# Substitutions in a minibinder against an Acinetobacter DUF6953 family protein

The target was a DUF6953 family protein from Acinetobacter.

Target sequence: MIQALIARLTSHLAYYKLLNHEELIGILCIEYESAYVTINDQGNQVIDKKLLKAFKKITETTVVWDRAQRAWRLREEHDLVGSRMQ

Starting binder: SELTEEEIEELVEEGEVEVEEILARFLRRHKRNPKGRRIALAIYRGYRRSLGRARTAREKRRTVRSFFLLMHILYFQVGDKENAKRVLRVYIRS

Predicted structure:
Amino acid sequence: MIQALIARLTSHLAYYKLLNHEELIGILCIEYESAYVTINDQGNQVIDKKLLKAFKKITETTVVWDRAQRAWRLREEHDLVGSRMQ
Amino acid sequence: SELTEEEIEELVEEGEVEVEEILARFLRRHKRNPKGRRIALAIYRGYRRSLGRARTAREKRRTVRSFFLLMHILYFQVGDKENAKRVLRVYIRS
């Protein structure tokens, strides 16, 4: 289940080049029946920690978080080595 | 497919009306769930703040769509699957 979802997110990145928070939540709601997302007491969405951990582990060398765009993207040659945060 | 500025403005106008209806329905249907009602009002307050800061039709559309997605999740979380599905359809069309 989580492995198939990680593959879906990776395909999104390969095609659209970016995966922001809203896009991730939309995929979880539309395609996965909101199984991996909740709303906290402050009215903010919370993504399942196991899903995030698995995604980060599988994409450790290929995907980075782009702070300026507030989105995941594919790692580029000029990115800082050994850092997921760019 | 690209949307014209006019199409975006129309979606925003329709969406703002839908926001009020979705909130009101949640509050009517879940009177005995004070936690759920507090969360719904928190979502609405965040929506109102973001809408007030939005400067373009595209920003307003993102704000309206964010409200729909959050309310979908909330409806699902409180076990109201029928309205969760209804709101998700609104989100998809918005």

All structures and binding effects described here were computed, not measured.

1. The first mutant carried I73L, in the binder's third helix, where Ile73 had packed against the target's Cys29, Val37, Thr38 and Ile39. The substitution improved predicted binding, and the mutant became the incumbent. Leu73 touched only Cys29 and Val37, but elsewhere the binder's Ile43 reached target Ile39, its Leu70 reached Asn44, and its Arg65 formed a salt bridge with Glu22. Leucine branches farther from the backbone than isoleucine, which may have let the helix seat more comfortably.

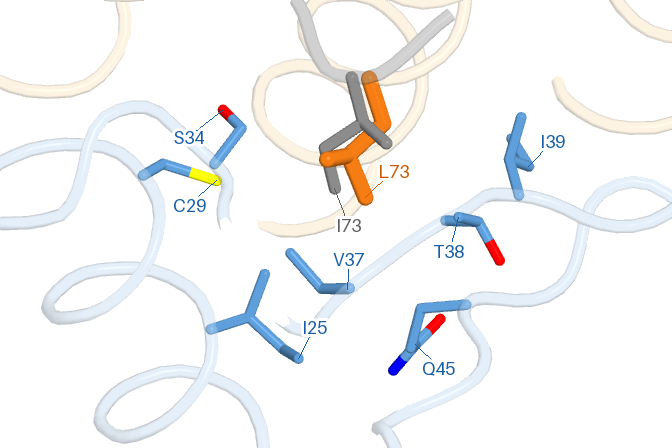
I73L beside the target's Cys29, Val37, Thr38 and Ile39, with the old side chain gray, the new one orange and target residues blue. Only one of the repeated predictions is pictured each time, with dashes for its possible hydrogen bonds; a bond that most other predictions lack is treated as absent in the text.

2. L69F and L70W were made together in the same helix. Leu69 had rested on the target's Glu22, Ile25 and Gly26, and Leu70 on Ile39, Asn44 and Gln45. Next to the incumbent, this mutant was predicted to bind far worse. It could not be placed reliably on the target. Aromatic bulk may have crowded the interface, though neither ring was tested alone.

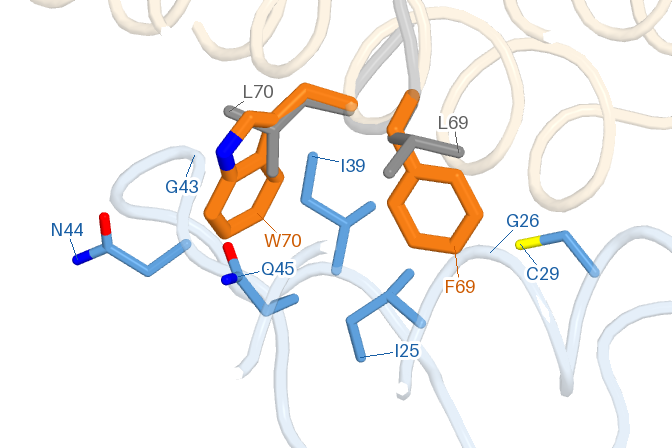
L69F and L70W, laid onto the incumbent's pose, near the target's Ile25, Gly26, Ile39 and Gln45.

3. K35E reversed the charge of a residue in the binder's second helix that had formed a salt bridge with target Asp41. With this swap, the design ended up a far weaker binder in the calculations. No dependable arrangement of the complex emerged, probably because an attraction to Asp41 had become a repulsion.

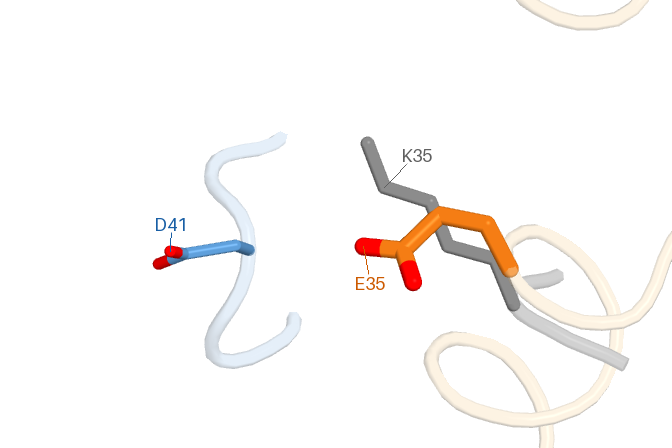
K35E and the target's Asp41.

4. L70M was paired with I92W in the fourth helix. Leu70 had touched the target's Ile39, Asn44 and Gln45, and Ile92 its Ile30. With both in place, the mutant plausibly bound about the same by prediction, and the incumbent stayed. Met70 kept Ile39 and Gln45, and Trp92 still lay on Ile30. The binder's Gln77 gained packing on Thr38 and Ile39, while its Arg62 approached the like-charged target Arg70. Gains and losses may have cancelled.

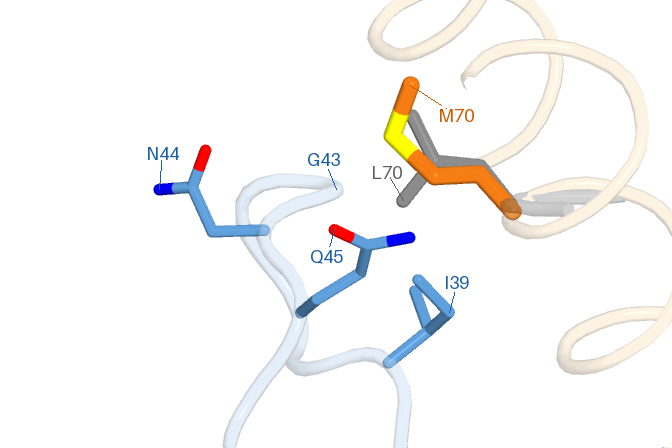
L70M beside the target's Ile39, Asn44 and Gln45.

5. H72F replaced a third-helix histidine that had packed on target Cys29 and hydrogen-bonded to Ser34. It sharply weakened predicted binding, leaving no trustworthy model of the complex. Phenylalanine keeps a flat ring but is larger and lacks histidine's nitrogens, so the missing bond to Ser34 was a likely cause.

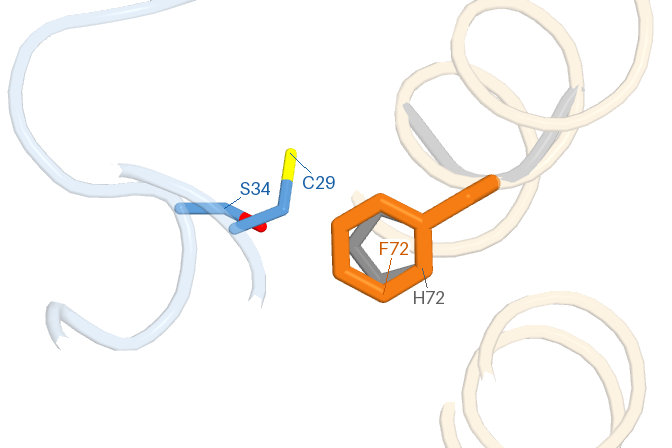
H72F, laid onto the incumbent's pose, with the target's Cys29 and Ser34.

6. This mutant combined L73S with Y91M. Leu73 had packed on the target's Cys29 and Val37, while Tyr91, in the fourth helix, had touched Ile30 and hydrogen-bonded to Glu22. Its computed binding was far worse than the incumbent's. Ser73 bonded to target Gln45 instead of covering the nonpolar patch, Met91 retained only Ile30, and the binder's Arg65 lost its salt bridge. Either substitution could have been responsible.

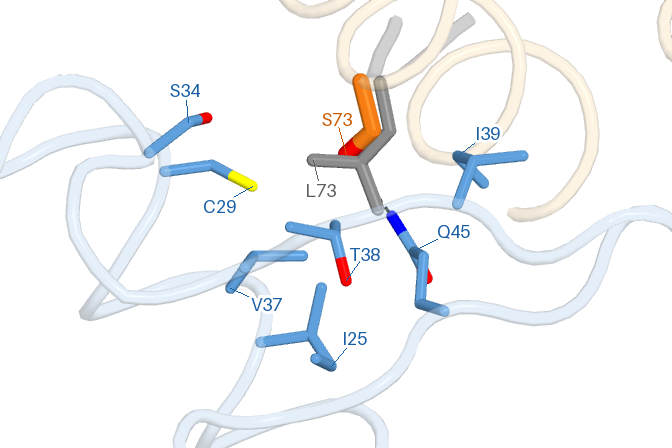
L73S among the target's Cys29, Val37 and Gln45.

7. L73Q altered only the leucine lying on target Cys29 and Val37. The design ended up a much weaker predicted binder. Gln73 kept that packing, reached the target's Ile39 and hydrogen-bonded to Gln45, but the binder's Arg65, Leu69 and Leu70 lost touch with Glu22, Gly26 and Asn44, respectively. The new bond apparently did not repay the cost of burying an amide and disturbing its neighbors.

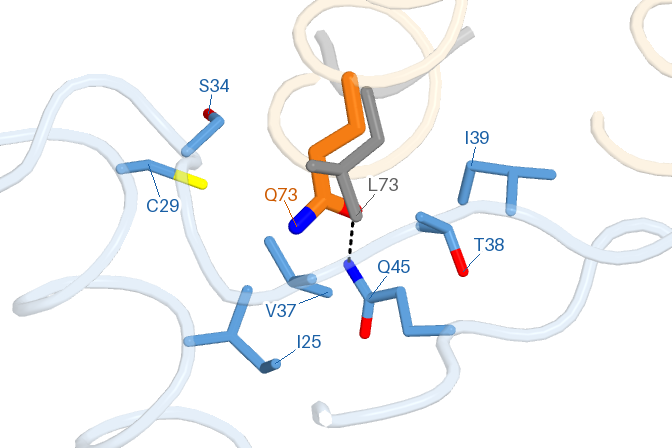
L73Q with the target's Cys29, Val37, Ile39 and Gln45.

8. A42L, Q77I and I92T fell in the second, third and fourth helices. Ala42 had grazed target Gln42, Gln77 had hydrogen-bonded to the backbone of target Ile39, and Ile92 had packed on Ile30. With these in place, the model suggested far worse binding and gave no credible placement. Isoleucine's side chain cannot form Gln77's bond, and threonine offers Ile30 less nonpolar surface, but the three effects could not be separated.

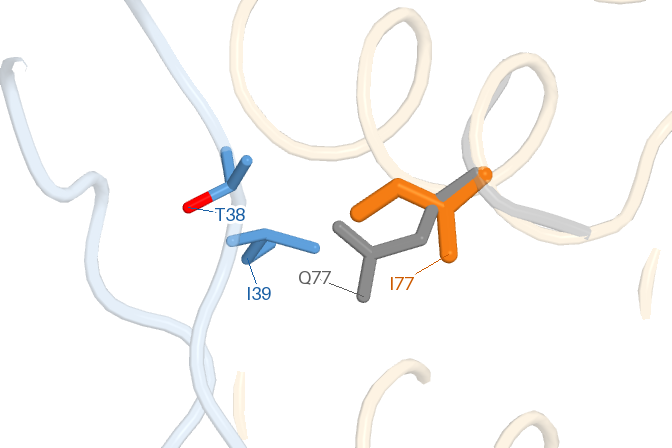
Q77I, laid onto the incumbent's pose, beside the target's Thr38 and Ile39.

9. L74F and F76N changed third-helix residues that had packed on the target's Ile39 and Ser34, respectively. The pair improved predicted binding and was carried forward. Phe74 stayed on Ile39, whereas Asn76 found no lasting partner. The binder's Leu73 gained Ser34 and its Gln77 packed on target Ile39, although its Ile43, Leu70 and Leu88 lost some packing. The contacts did not clearly explain the gain.

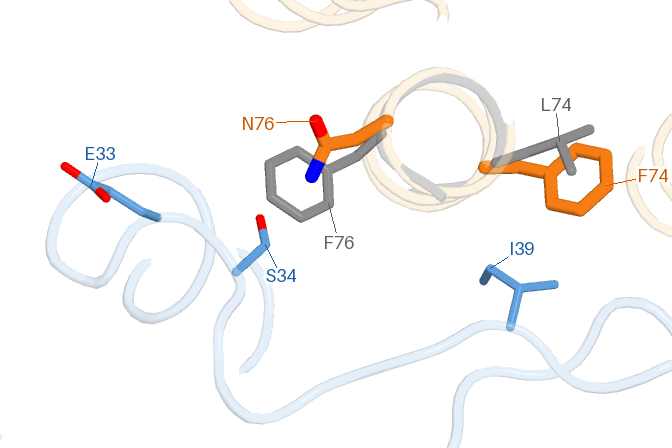
L74F and F76N with the target's Glu33, Ser34 and Ile39.

10. S66N enlarged a third-helix residue that had only brushed target Glu22. Next to the incumbent, the mutant was expected to bind worse. Asn66 merely skimmed Glu22 and Gln45, while the binder's Leu69 lost Glu22 and its Tyr91 lost both its bond to Glu22 and its packing on Gly26. The larger side chain may have unsettled this edge of the interface.

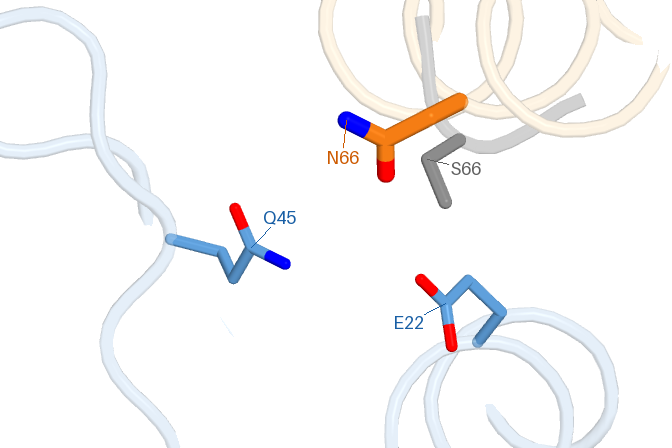
S66N near the target's Glu22 and Gln45.

11. K35V and I39L changed second-helix residues facing target Asp41, which Lys35 had engaged by charge and the binder's Ile39 by packing. The design ended up far weaker in predicted binding, with no well-defined position on the target. Loss of the salt bridge would fit the K35E result, although I39L may have contributed.

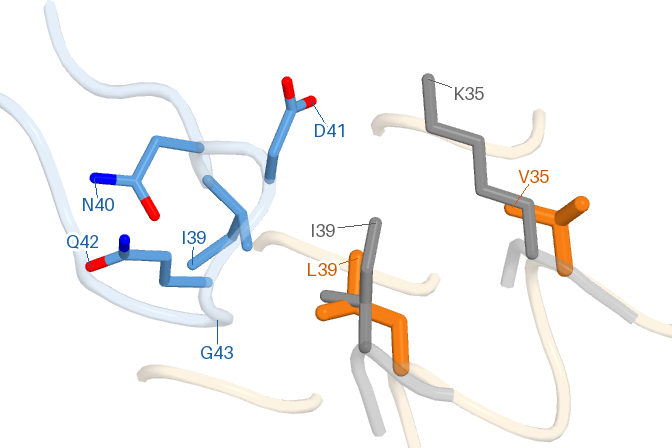
K35V and I39L beside the target's Asn40, Asp41 and Gln42.

12. K35R gave the binder another side chain in place of the lysine paired with target Asp41. With it, computed binding was about the same, and the incumbent was retained. Arg35 preserved the salt bridge, suggesting that a positive charge with sufficient reach mattered more than its exact shape.

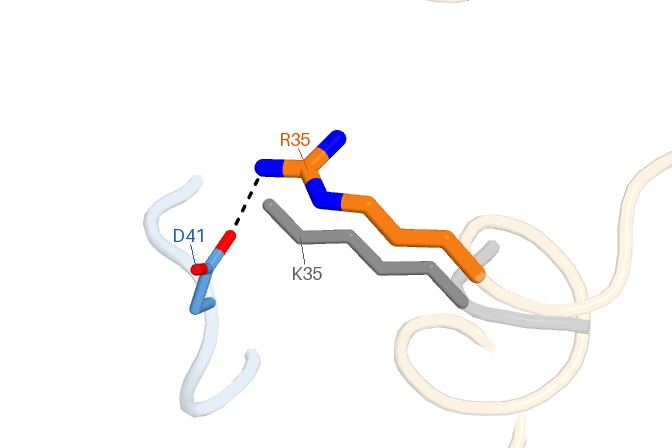
K35R and the target's Asp41.

13. I39N was combined with L73V. The binder's Ile39 had touched target Asp41, and Leu73 by now spanned the target's Cys29, Ser34, Val37 and Ile39. The pair greatly weakened predicted binding. Asn39 still touched Asp41, but Val73 packed on Val37, Thr38 and Ile39 without reaching Cys29 or Ser34, and the binder's Tyr91 lost Glu22 and Gly26. Valine may have been too short, though its effect was not isolated.

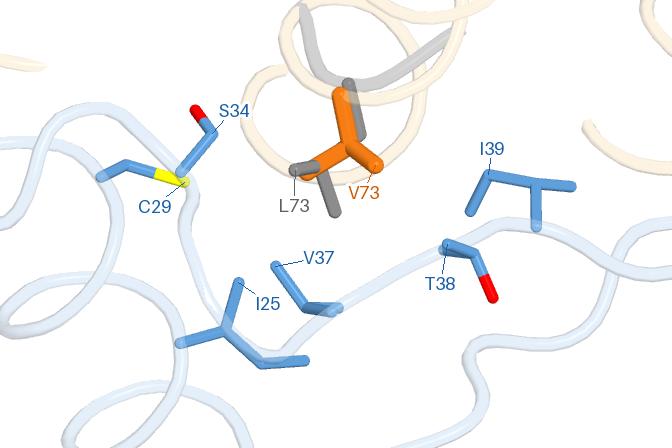
L73V among the target's Cys29, Ser34, Val37, Thr38 and Ile39.

14. L73H replaced the same leucine, set against the target's Cys29, Ser34, Val37 and Ile39. Compared with the incumbent, the mutant was modelled as binding far worse, and its placement was uncertain. A rigid, polar ring probably suited this largely nonpolar site poorly, consistent with the glutamine result.

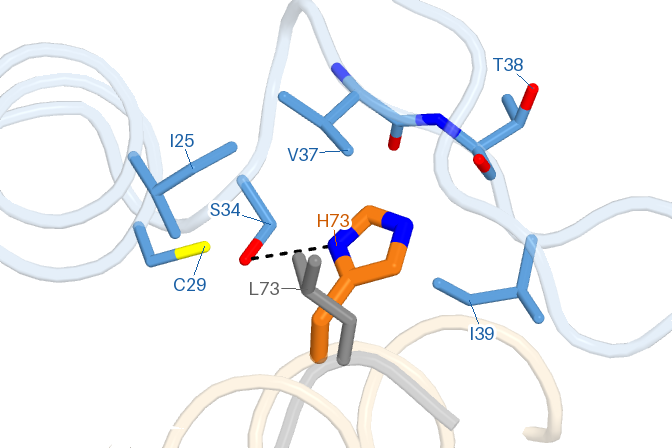
L73H with the target's Cys29, Ser34, Val37 and Ile39.

15. L70R, F74L and N76R all lay in the third helix. Leu70 had packed on the target's Ile39 and Gln45, Phe74 on Ile39, and Asn76 had lacked a steady contact. With these swaps the design ended up a stronger predicted binder and became the incumbent. Arg70 kept the packing and hydrogen-bonded to target Asn44 and the Gly43 backbone. The restored Leu74 stayed on Ile39, and Arg76 touched Ser34 and bonded to the Glu33 backbone. Arginine's long stem and polar tip probably suited these loop and strand residues, outweighing the loss of the binder's Arg65 salt bridge, but no single substitution could be credited.

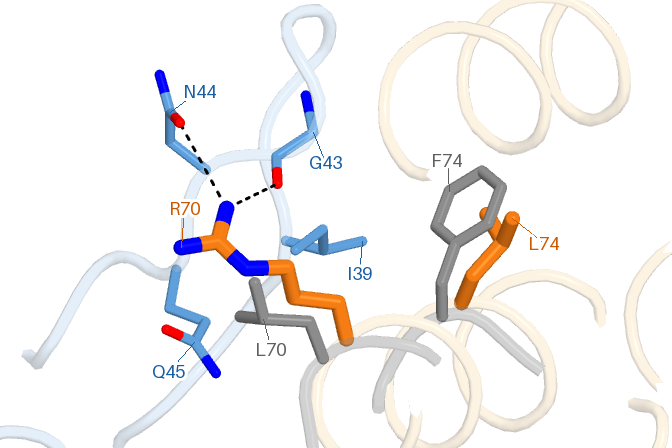
L70R and F74L beside the target's Ile39, Gly43, Asn44 and Gln45.

16. K35N, R76Q and L88F came together. Lys35 had paired with target Asp41, Arg76 had engaged Glu33 and Ser34, and the fourth-helix Leu88 had packed on Cys29 and Ile30. With them in place, the calculations pointed to far worse binding, and the incumbent stood. Asn35 had no stable partner and Gln76 only brushed its loop, while Phe88 kept the old packing. The missing charge at 35 was again a likely contributor.

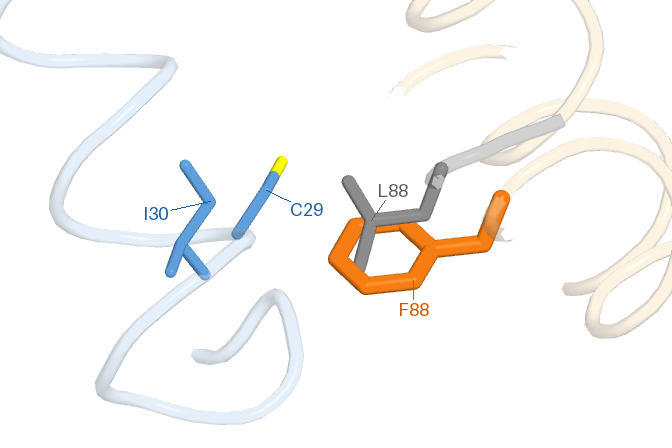
L88F against the target's Cys29 and Ile30.

17. Q77D shortened and charged a binder residue that had packed on the target's Thr38 and Ile39 and bonded to the Ile39 backbone. It had essentially no effect on predicted binding and was not adopted. Asp77 kept the backbone bond and added one to Thr38, while the binder's Arg76 switched from the backbone of Glu33 to those of Ser34 and Val37. New hydrogen bonds may have offset lost packing.

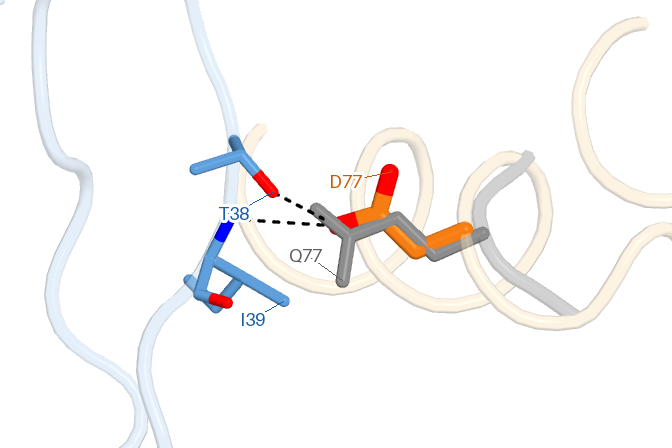
Q77D with the target's Thr38 and Ile39.

The best design was mutant 15, which differed from the start by L70R, I73L and F76R. It had a confidently modelled interface and was predicted to bind far better than the starting binder.

Final binder: SELTEEEIEELVEEGEVEVEEILARFLRRHKRNPKGRRIALAIYRGYRRSLGRARTAREKRRTVRSFFLRMHLLYRQVGDKENAKRVLRVYIRS

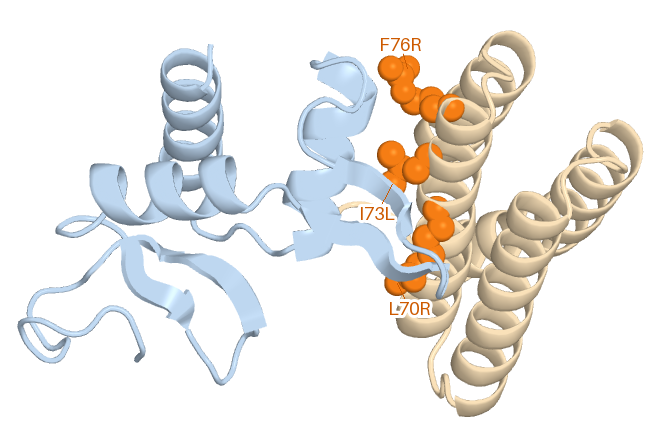
The whole final complex, with the target pale blue, the binder pale orange and side chains differing from the start as orange spheres.

For this target, the predictions favored a nonpolar center bordered by hydrogen bonds and a salt bridge. At the center, leucine was preferred at binder position 73, against the target's Cys29, Val37 and Ile39. The binder's Leu69, Leu74, Leu88 and Ile92 covered the surrounding surface from Ile25 to Ile30 and at Ile39. Around this, the models favored lysine or arginine at 35 for target Asp41, histidine at 72 for Ser34, and a side chain at 77 able to bond to the target's Ile39 backbone. Arginines at 70 and 76, reaching the target's Gly43–Asn44 and Glu33–Ser34, were favored as part of a combined change.

The predictions argued against losing the positive charge at binder position 35, placing polar residues at 73, using phenylalanine at 72 or asparagine at 66, and putting large aromatics at 69 and 70 together. Extra contacts at a substituted position were a poor guide when its neighbors lost theirs.